Interviewer: The target is a Cupin 2 conserved barrel domain protein from bacteria: MKKHNVFDIDGMEMPAGRRTRVMIGSNGAIDGEYFCQGYVVIYPDGSIPMHEHETVETYTILKGSGRMTVDGEVSEVREGDFVYIDSHKEHELVNTGDEDLHMMFVYAPKMVVAHWAEEQAGRV

The starting design is a 78-residue minibinder: SLQYRRDKVAVYVKAQERLYEKAKPFMSPANRAEFERAHAFFLRIRANPQGSSEAEIDEFYRKVGEQSLKMNAALQAQ

Folding the sequences together gives this model.
Amino acid sequence: MKKHNVFDIDGMEMPAGRRTRVMIGSNGAIDGEYFCQGYVVIYPDGSIPMHEHETVETYTILKGSGRMTVDGEVSEVREGDFVYIDSHKEHELVNTGDEDLHMMFVYAPKMVVAHWAEEQAGRV
Amino acid sequence: SLQYRRDKVAVYVKAQERLYEKAKPFMSPANRAEFERAHAFFLRIRANPQGSSEAEIDEFYRKVGEQSLKMNAALQAQ
């Protein structure tokens, strides 16, 4: 059994006002197979900026609320919502609330996605 | 899009200020001075992002990324 607690992992504070922790998969706390899984805390007014990738992905909202955009379709999201994002669909999540938004992601297949490095390089 | 990037300037400035308050105690004096110069530039862009050139918007995001990496490195070293 391989086990790590999200809050024992430093993660990376991203320029758009969030902290991203990859827990399972490529460069994760646990080097698993098939998929990657992580935990994101988005501060008020912070976001996961608009991006796309070949992997399919789910976002699960664990706490807080926000605005989700997938290929131009906009919906408010709240605690308990699951969002499925098809391959190559542009997507963004914005924390529109006054408290931290907690979100768990899963994407597959297991691979390194480029958008984190692009974001740190200022290529938003 | 360029308009998307102009619209997000204020968000990124706020995130930089929040990160700086956390990282500041662990940064060298030289890196703090560098951030404070970068921050003055960020505030000028935030004052009128619609009137800033595309080159200035590009430099804004490049400098934000650079400063974020330095501040995160300072936090992780502690």

How does it sit?

Designer: All structures and binding effects here are predictions; no binder has been made or tested. On binder helix 1, Tyr4 and Lys8 meet target Glu92, Tyr12 rests against target Pro15 and Ala16, and Lys14 and Lys22 form salt bridges with target Asp45 and Glu13, respectively. Helix 3 contacts the target around Glu13 and from Gln120 to Val124. Each round modifies the best design so far, the template.

Interviewer: Tighter or looser binding after p.Arg62Ser?

Designer: Neither, really, by prediction, so the template stays. Arg62 on helix 3 only grazes target Ala121 and Gly122, and serine makes no lasting contact, so little seems lost.

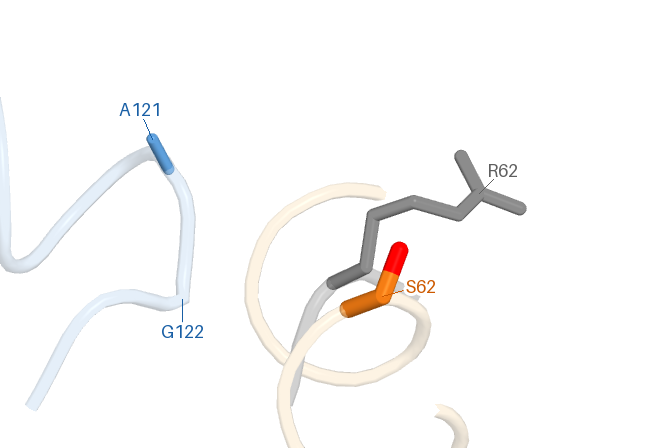
The p.Arg62Ser site, with the old side chain gray, the new one orange, and target Ala121 and Gly122 blue. In every panel, a dashed line is a polar contact in that particular model; the text follows the consensus of the predictions, so the two can differ.

Interviewer: Does p.Val11Thr + p.Ala15Asn + p.Ser52Ala compromise recognition?

Designer: No, predicted recognition improves greatly, and this becomes the template. On helix 1, faint contacts firm up: Thr11 packs against target Asp45, and Asn15 hydrogen-bonds to the target backbone at Pro15 and Ala16. Loop residue 52 stays uninvolved, while Tyr4 leaves target Val124. An amide satisfying exposed backbone plausibly helps, but no substitution is isolated.

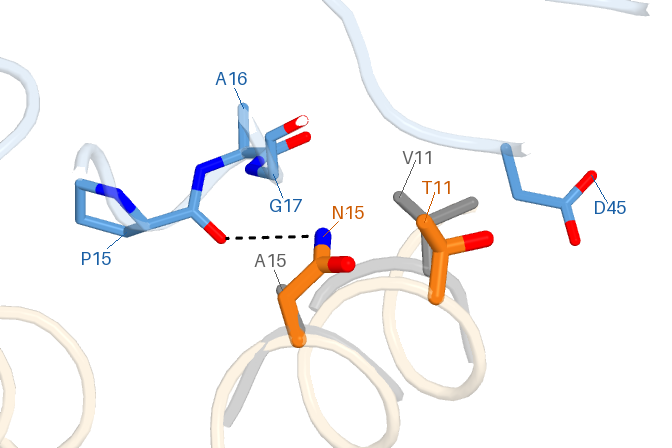
Substitutions p.Val11Thr + p.Ala15Asn with target Pro15, Ala16, Gly17 and Asp45.

Interviewer: Does p.Arg5Gln + p.Glu66Asp disrupt association?

Designer: Yes, modelled association suffers, so both are dropped. Arg5 on helix 1 hydrogen-bonds to the target backbone at Gly122 and Val124; the shorter glutamine merely brushes Val124. Asp66 on helix 3 loses a faint contact with target Gln120, and binder Lys22 loses its salt bridge.

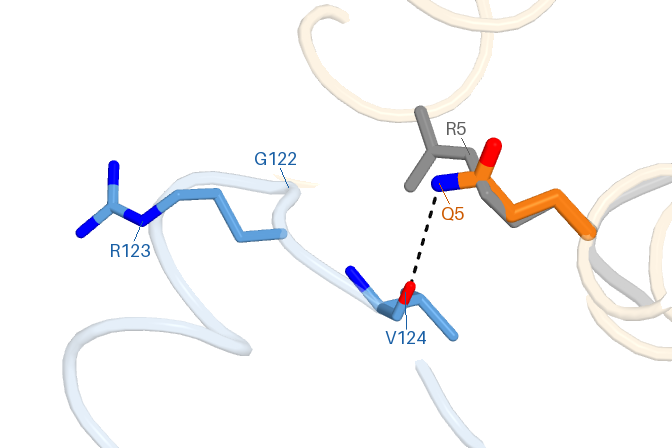
Substitution p.Arg5Gln with target Gly122, Arg123 and Val124.

Interviewer: Pick the word for binding with p.Arg5Phe + p.Lys8Thr + p.Asn72Ser: stronger or weaker?

Designer: Much weaker, in the prediction. The template, which stays, has Arg5 and Asn72 bonding to target backbone and Lys8 pairing with target Glu92. The variant cannot be placed reliably, so blaming the loss of those polar contacts is only an inference.

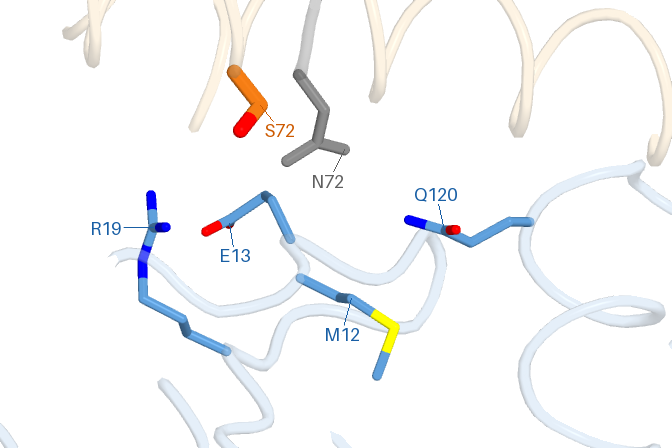
Substitution p.Asn72Ser with target Met12, Glu13, Arg19 and Gln120.

Interviewer: Tighter or looser after p.Tyr4Ser + p.Leu19Tyr + p.Gln76Tyr?

Designer: Far looser, as computed; none is kept. Ser4 loses tyrosine's packing and hydrogen bonds with target Met50 and Glu92. Tyr19 lies against target Glu13 as leucine does, while Tyr76 on helix 3 trades a backbone bond at target Gly11 for contacts with target Asp10 and Arg19. Losing the Tyr4 ring is a likely cost.

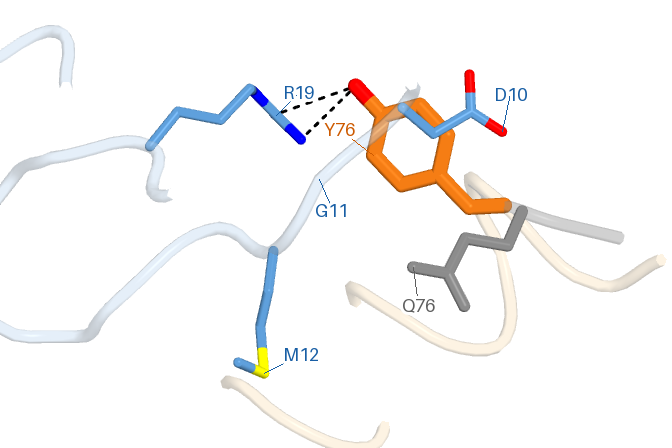
Substitution p.Gln76Tyr with target Asp10, Gly11, Met12 and Arg19.

Interviewer: Does p.Ser68Asn compromise recognition?

Designer: No, recognition is predicted to improve, giving a new template. Serine on helix 3 scarcely reaches the target. Asparagine hydrogen-bonds to the target's Glu13 backbone and Gln120 and packs against its Pro15, whose backbone also gains a bond from binder Gln16. The longer amide apparently bridges separate stretches of the target.

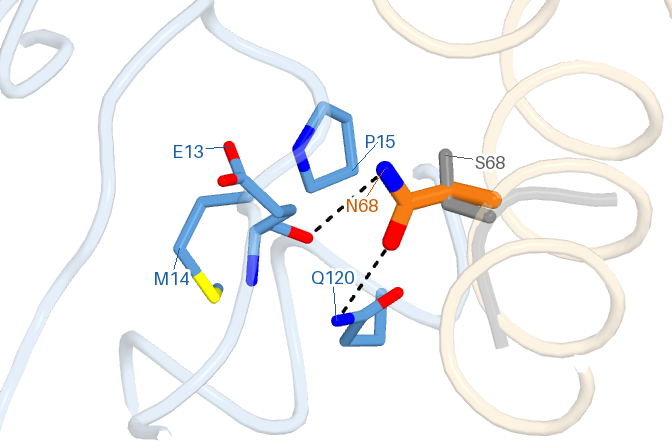
Substitution p.Ser68Asn with target Glu13, Met14, Pro15 and Gln120.

Interviewer: Does p.Asn15Leu + p.Asn68Lys disrupt association?

Designer: Yes, severely in the model, so both asparagines stay. Leu15 and Lys68 still pack against the target, and lysine even pairs with target Glu13, but both positions lose their backbone hydrogen bonds. Packing and charge seem poor replacements here.

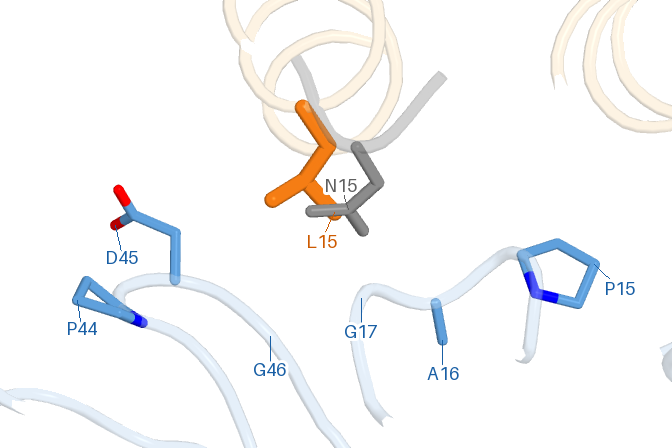
Substitution p.Asn15Leu with target Pro15, Ala16, Gly17 and Asp45.

Interviewer: Stronger or weaker with p.Arg5Gln + p.Gly65Thr?

Designer: Weaker, by prediction, and neither is kept. Thr65 on helix 3 adds bonds to the target backbone at Glu119 and Gly122, which glycine lacks. However, Gln5 again loses arginine's backbone bonds, and Asn68 loses its bond to target Gln120. Those losses may outweigh the gain.

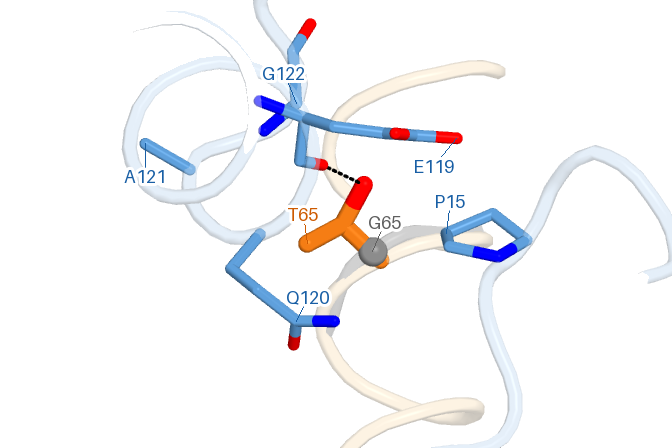
Substitution p.Gly65Thr with target Glu119, Gln120, Ala121 and Gly122.

Interviewer: Tighter or looser after p.Phe35Tyr?

Designer: Neither, as modelled; the template stands. This helix 2 position has no lasting target contact with or without the hydroxyl.

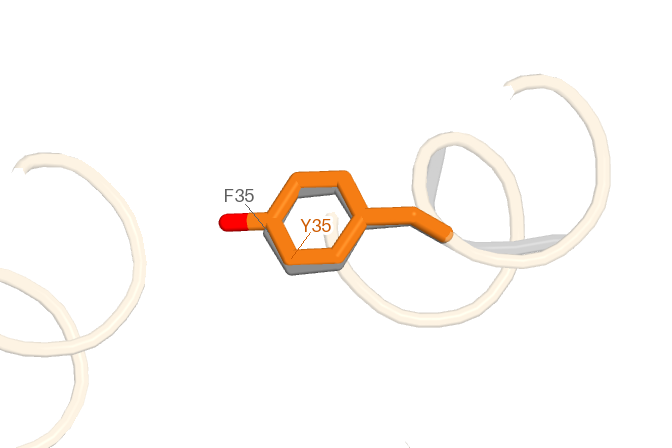
Substitution p.Phe35Tyr, with no target residue near enough to draw.

Interviewer: Does p.Asn31Asp compromise recognition?

Designer: No, predicted recognition is about the same, and the template stays. Also on helix 2, neither the amide nor the acid engages the target.

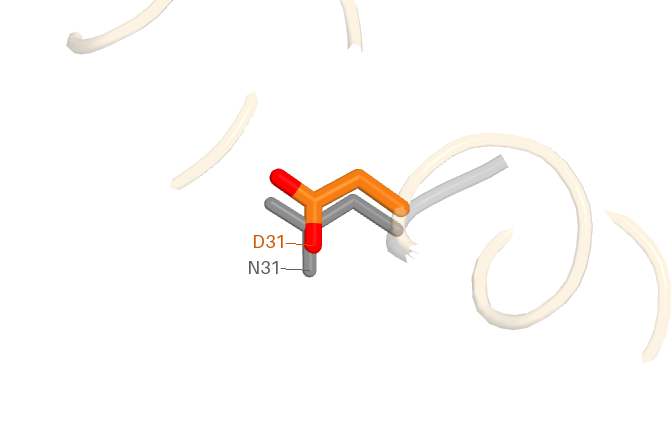
Substitution p.Asn31Asp, with no target residue close enough to show.

Interviewer: Does p.Lys14Arg + p.Phe42Trp disrupt association?

Designer: No, computed association improves, and both enter the template. Arg14 keeps lysine's salt bridge to target Asp45, position 42 on helix 2 remains off the interface, and binder Arg5 loses its bond to target Val124. These contacts don't explain the gain.

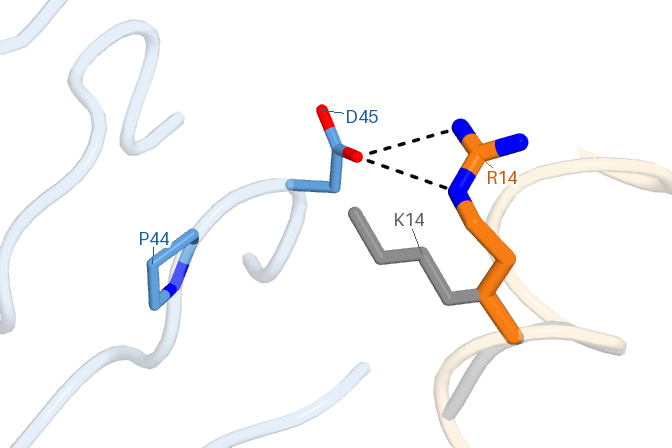
Substitution p.Lys14Arg with target Pro44 and Asp45.

Interviewer: Stronger or weaker with p.Asn31Asp + p.Phe41Leu?

Designer: About equal in the prediction, so neither is adopted. Both helix 2 positions lack persistent target contacts before and after.

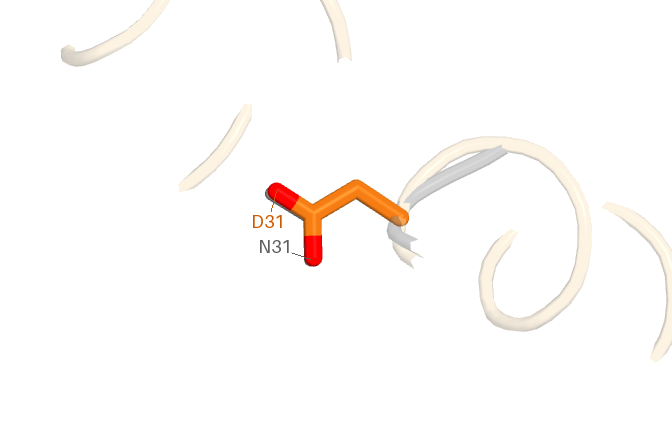
Substitution p.Asn31Asp, with no target residue within drawing range.

Interviewer: Tighter or looser after p.Tyr12Trp + p.Glu66Tyr?

Designer: Neither, really, as computed; the template holds. Trp12 keeps tyrosine's packing against target Pro15 and Ala16 and spreads to target Pro49, Glu119 and Val124. Tyr66, like glutamate, only skims target Gln120. More contact brings no evident benefit.

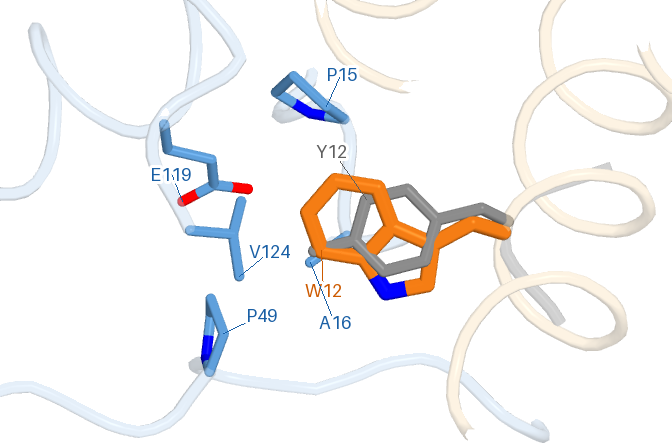
Substitution p.Tyr12Trp with target Pro15, Ala16, Pro49, Glu119 and Val124.

Interviewer: Does p.Lys22Met + p.Tyr61Trp compromise recognition?

Designer: Yes, predicted recognition falls sharply, and both are discarded. Uncharged Met22 loses lysine's salt bridge to target Glu13 and hydrogen bond to target Tyr43. Trp61 on helix 3 covers target Gly122 and Val124 as tyrosine does, but binder Tyr4 loses its hydrogen bonds. Either lost charge or added bulk could be responsible.

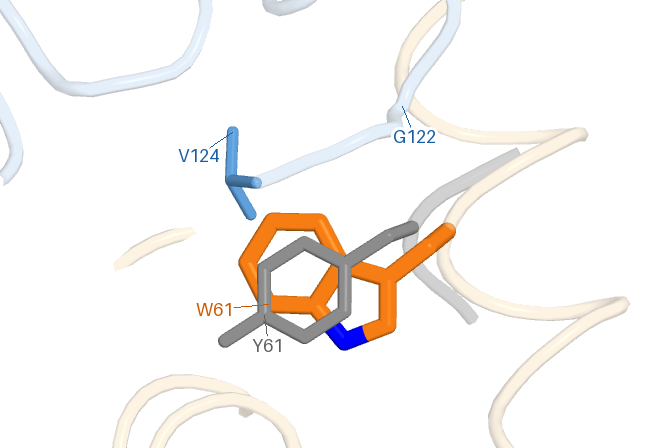
Substitution p.Tyr61Trp with target Gly122 and Val124.

Interviewer: Does p.Tyr4Arg + p.Lys22Gln + p.Asn48Asp disrupt association?

Designer: Yes, greatly, by prediction; the template stays. Arg4 pairs with target Glu92 but gives up tyrosine's hold on target Met50. Neutral Gln22 loses the bridge to target Glu13, and loop position 48 remains uninvolved. The new salt bridge apparently cannot cover these losses.

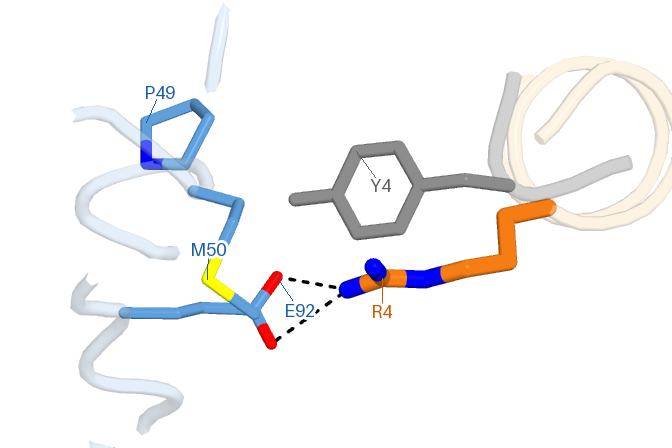
Substitution p.Tyr4Arg with target Pro49, Met50 and Glu92.

Interviewer: Stronger or weaker with p.Arg18Ala + p.Leu75Phe?

Designer: Much weaker, as modelled, so neither carries forward. Arg18 on helix 1 lies against target Tyr43 and bonds to the backbone of target Pro44; alanine reaches neither. Position 75 on helix 3 stays marginal. Binder Tyr4 also slips off target Met50, so the damage may extend along the helix.

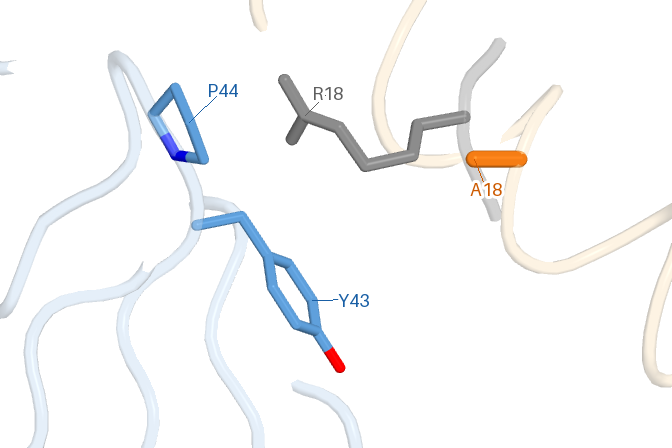
Substitution p.Arg18Ala with target Tyr43 and Pro44.

Interviewer: Tighter or looser after p.Tyr4Val + p.Leu69Thr?

Designer: Far looser in the prediction, and both are dropped. Val4 loses tyrosine's contacts with target Met50 and Glu92, while Thr69 on helix 3 only grazes target Gln120, where leucine packs. Both replacements may simply be too short.

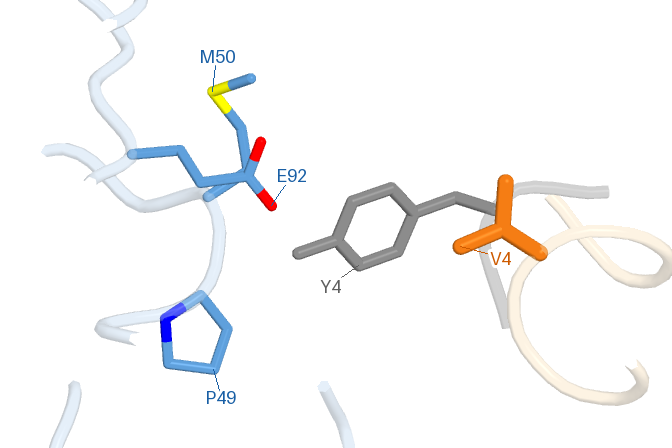
Substitution p.Tyr4Val with target Pro49, Met50 and Glu92.

Interviewer: Does p.Asn72Met compromise recognition?

Designer: Yes, computed recognition is much poorer, so asparagine stays on helix 3. Methionine preserves packing against target Met12 and Glu13 but loses the bond to the latter's backbone. Binder Lys22 also loses its salt bridge, and Gln76 its bond to target Gly11. This lone substitution suggests the amide steadies a wider polar network.

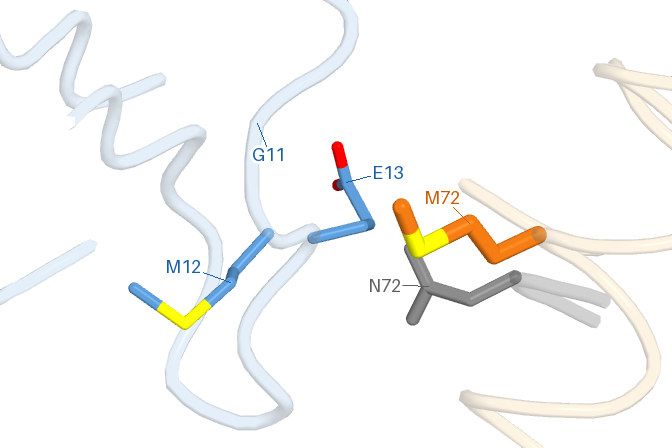
Substitution p.Asn72Met with target Gly11, Met12 and Glu13.

Interviewer: Which design is best overall?

Designer: The one carrying p.Val11Thr + p.Lys14Arg + p.Ala15Asn + p.Phe42Trp + p.Ser52Ala + p.Ser68Asn. Its interface is confidently modelled, and it is predicted to bind far better than the start: SLQYRRDKVATYVRNQERLYEKAKPFMSPANRAEFERAHAFWLRIRANPQGASEAEIDEFYRKVGEQNLKMNAALQAQ

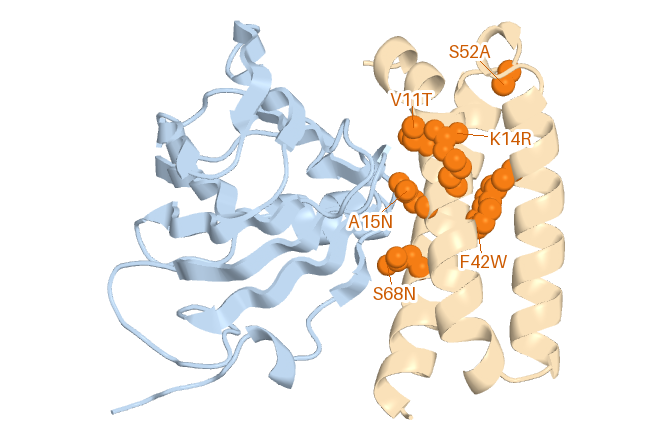
The final complex, with the target pale blue, the binder pale orange, and side chains differing from the start as orange spheres.

Interviewer: What does this target want from a binder?

Designer: The predictions favor hydrogen bonds to its exposed backbone, especially from asparagines at binder positions 15, 68 and 72; single substitutions support the last two. They also favor tyrosine at 4 against target Met50 and Glu92, long arginines at 5 and 18 reaching target backbone, and positive charges at 8, 14 and 22 facing target Glu92, Asp45 and Glu13. Binder Tyr12, Tyr61 and Leu69 supply packing. Those preferences are less certain, since they rest on combined substitutions.

The predictions argue against shortening these anchors or trading backbone bonds for hydrophobic bulk or a new salt bridge. Substitutions away from the interface mostly make little difference.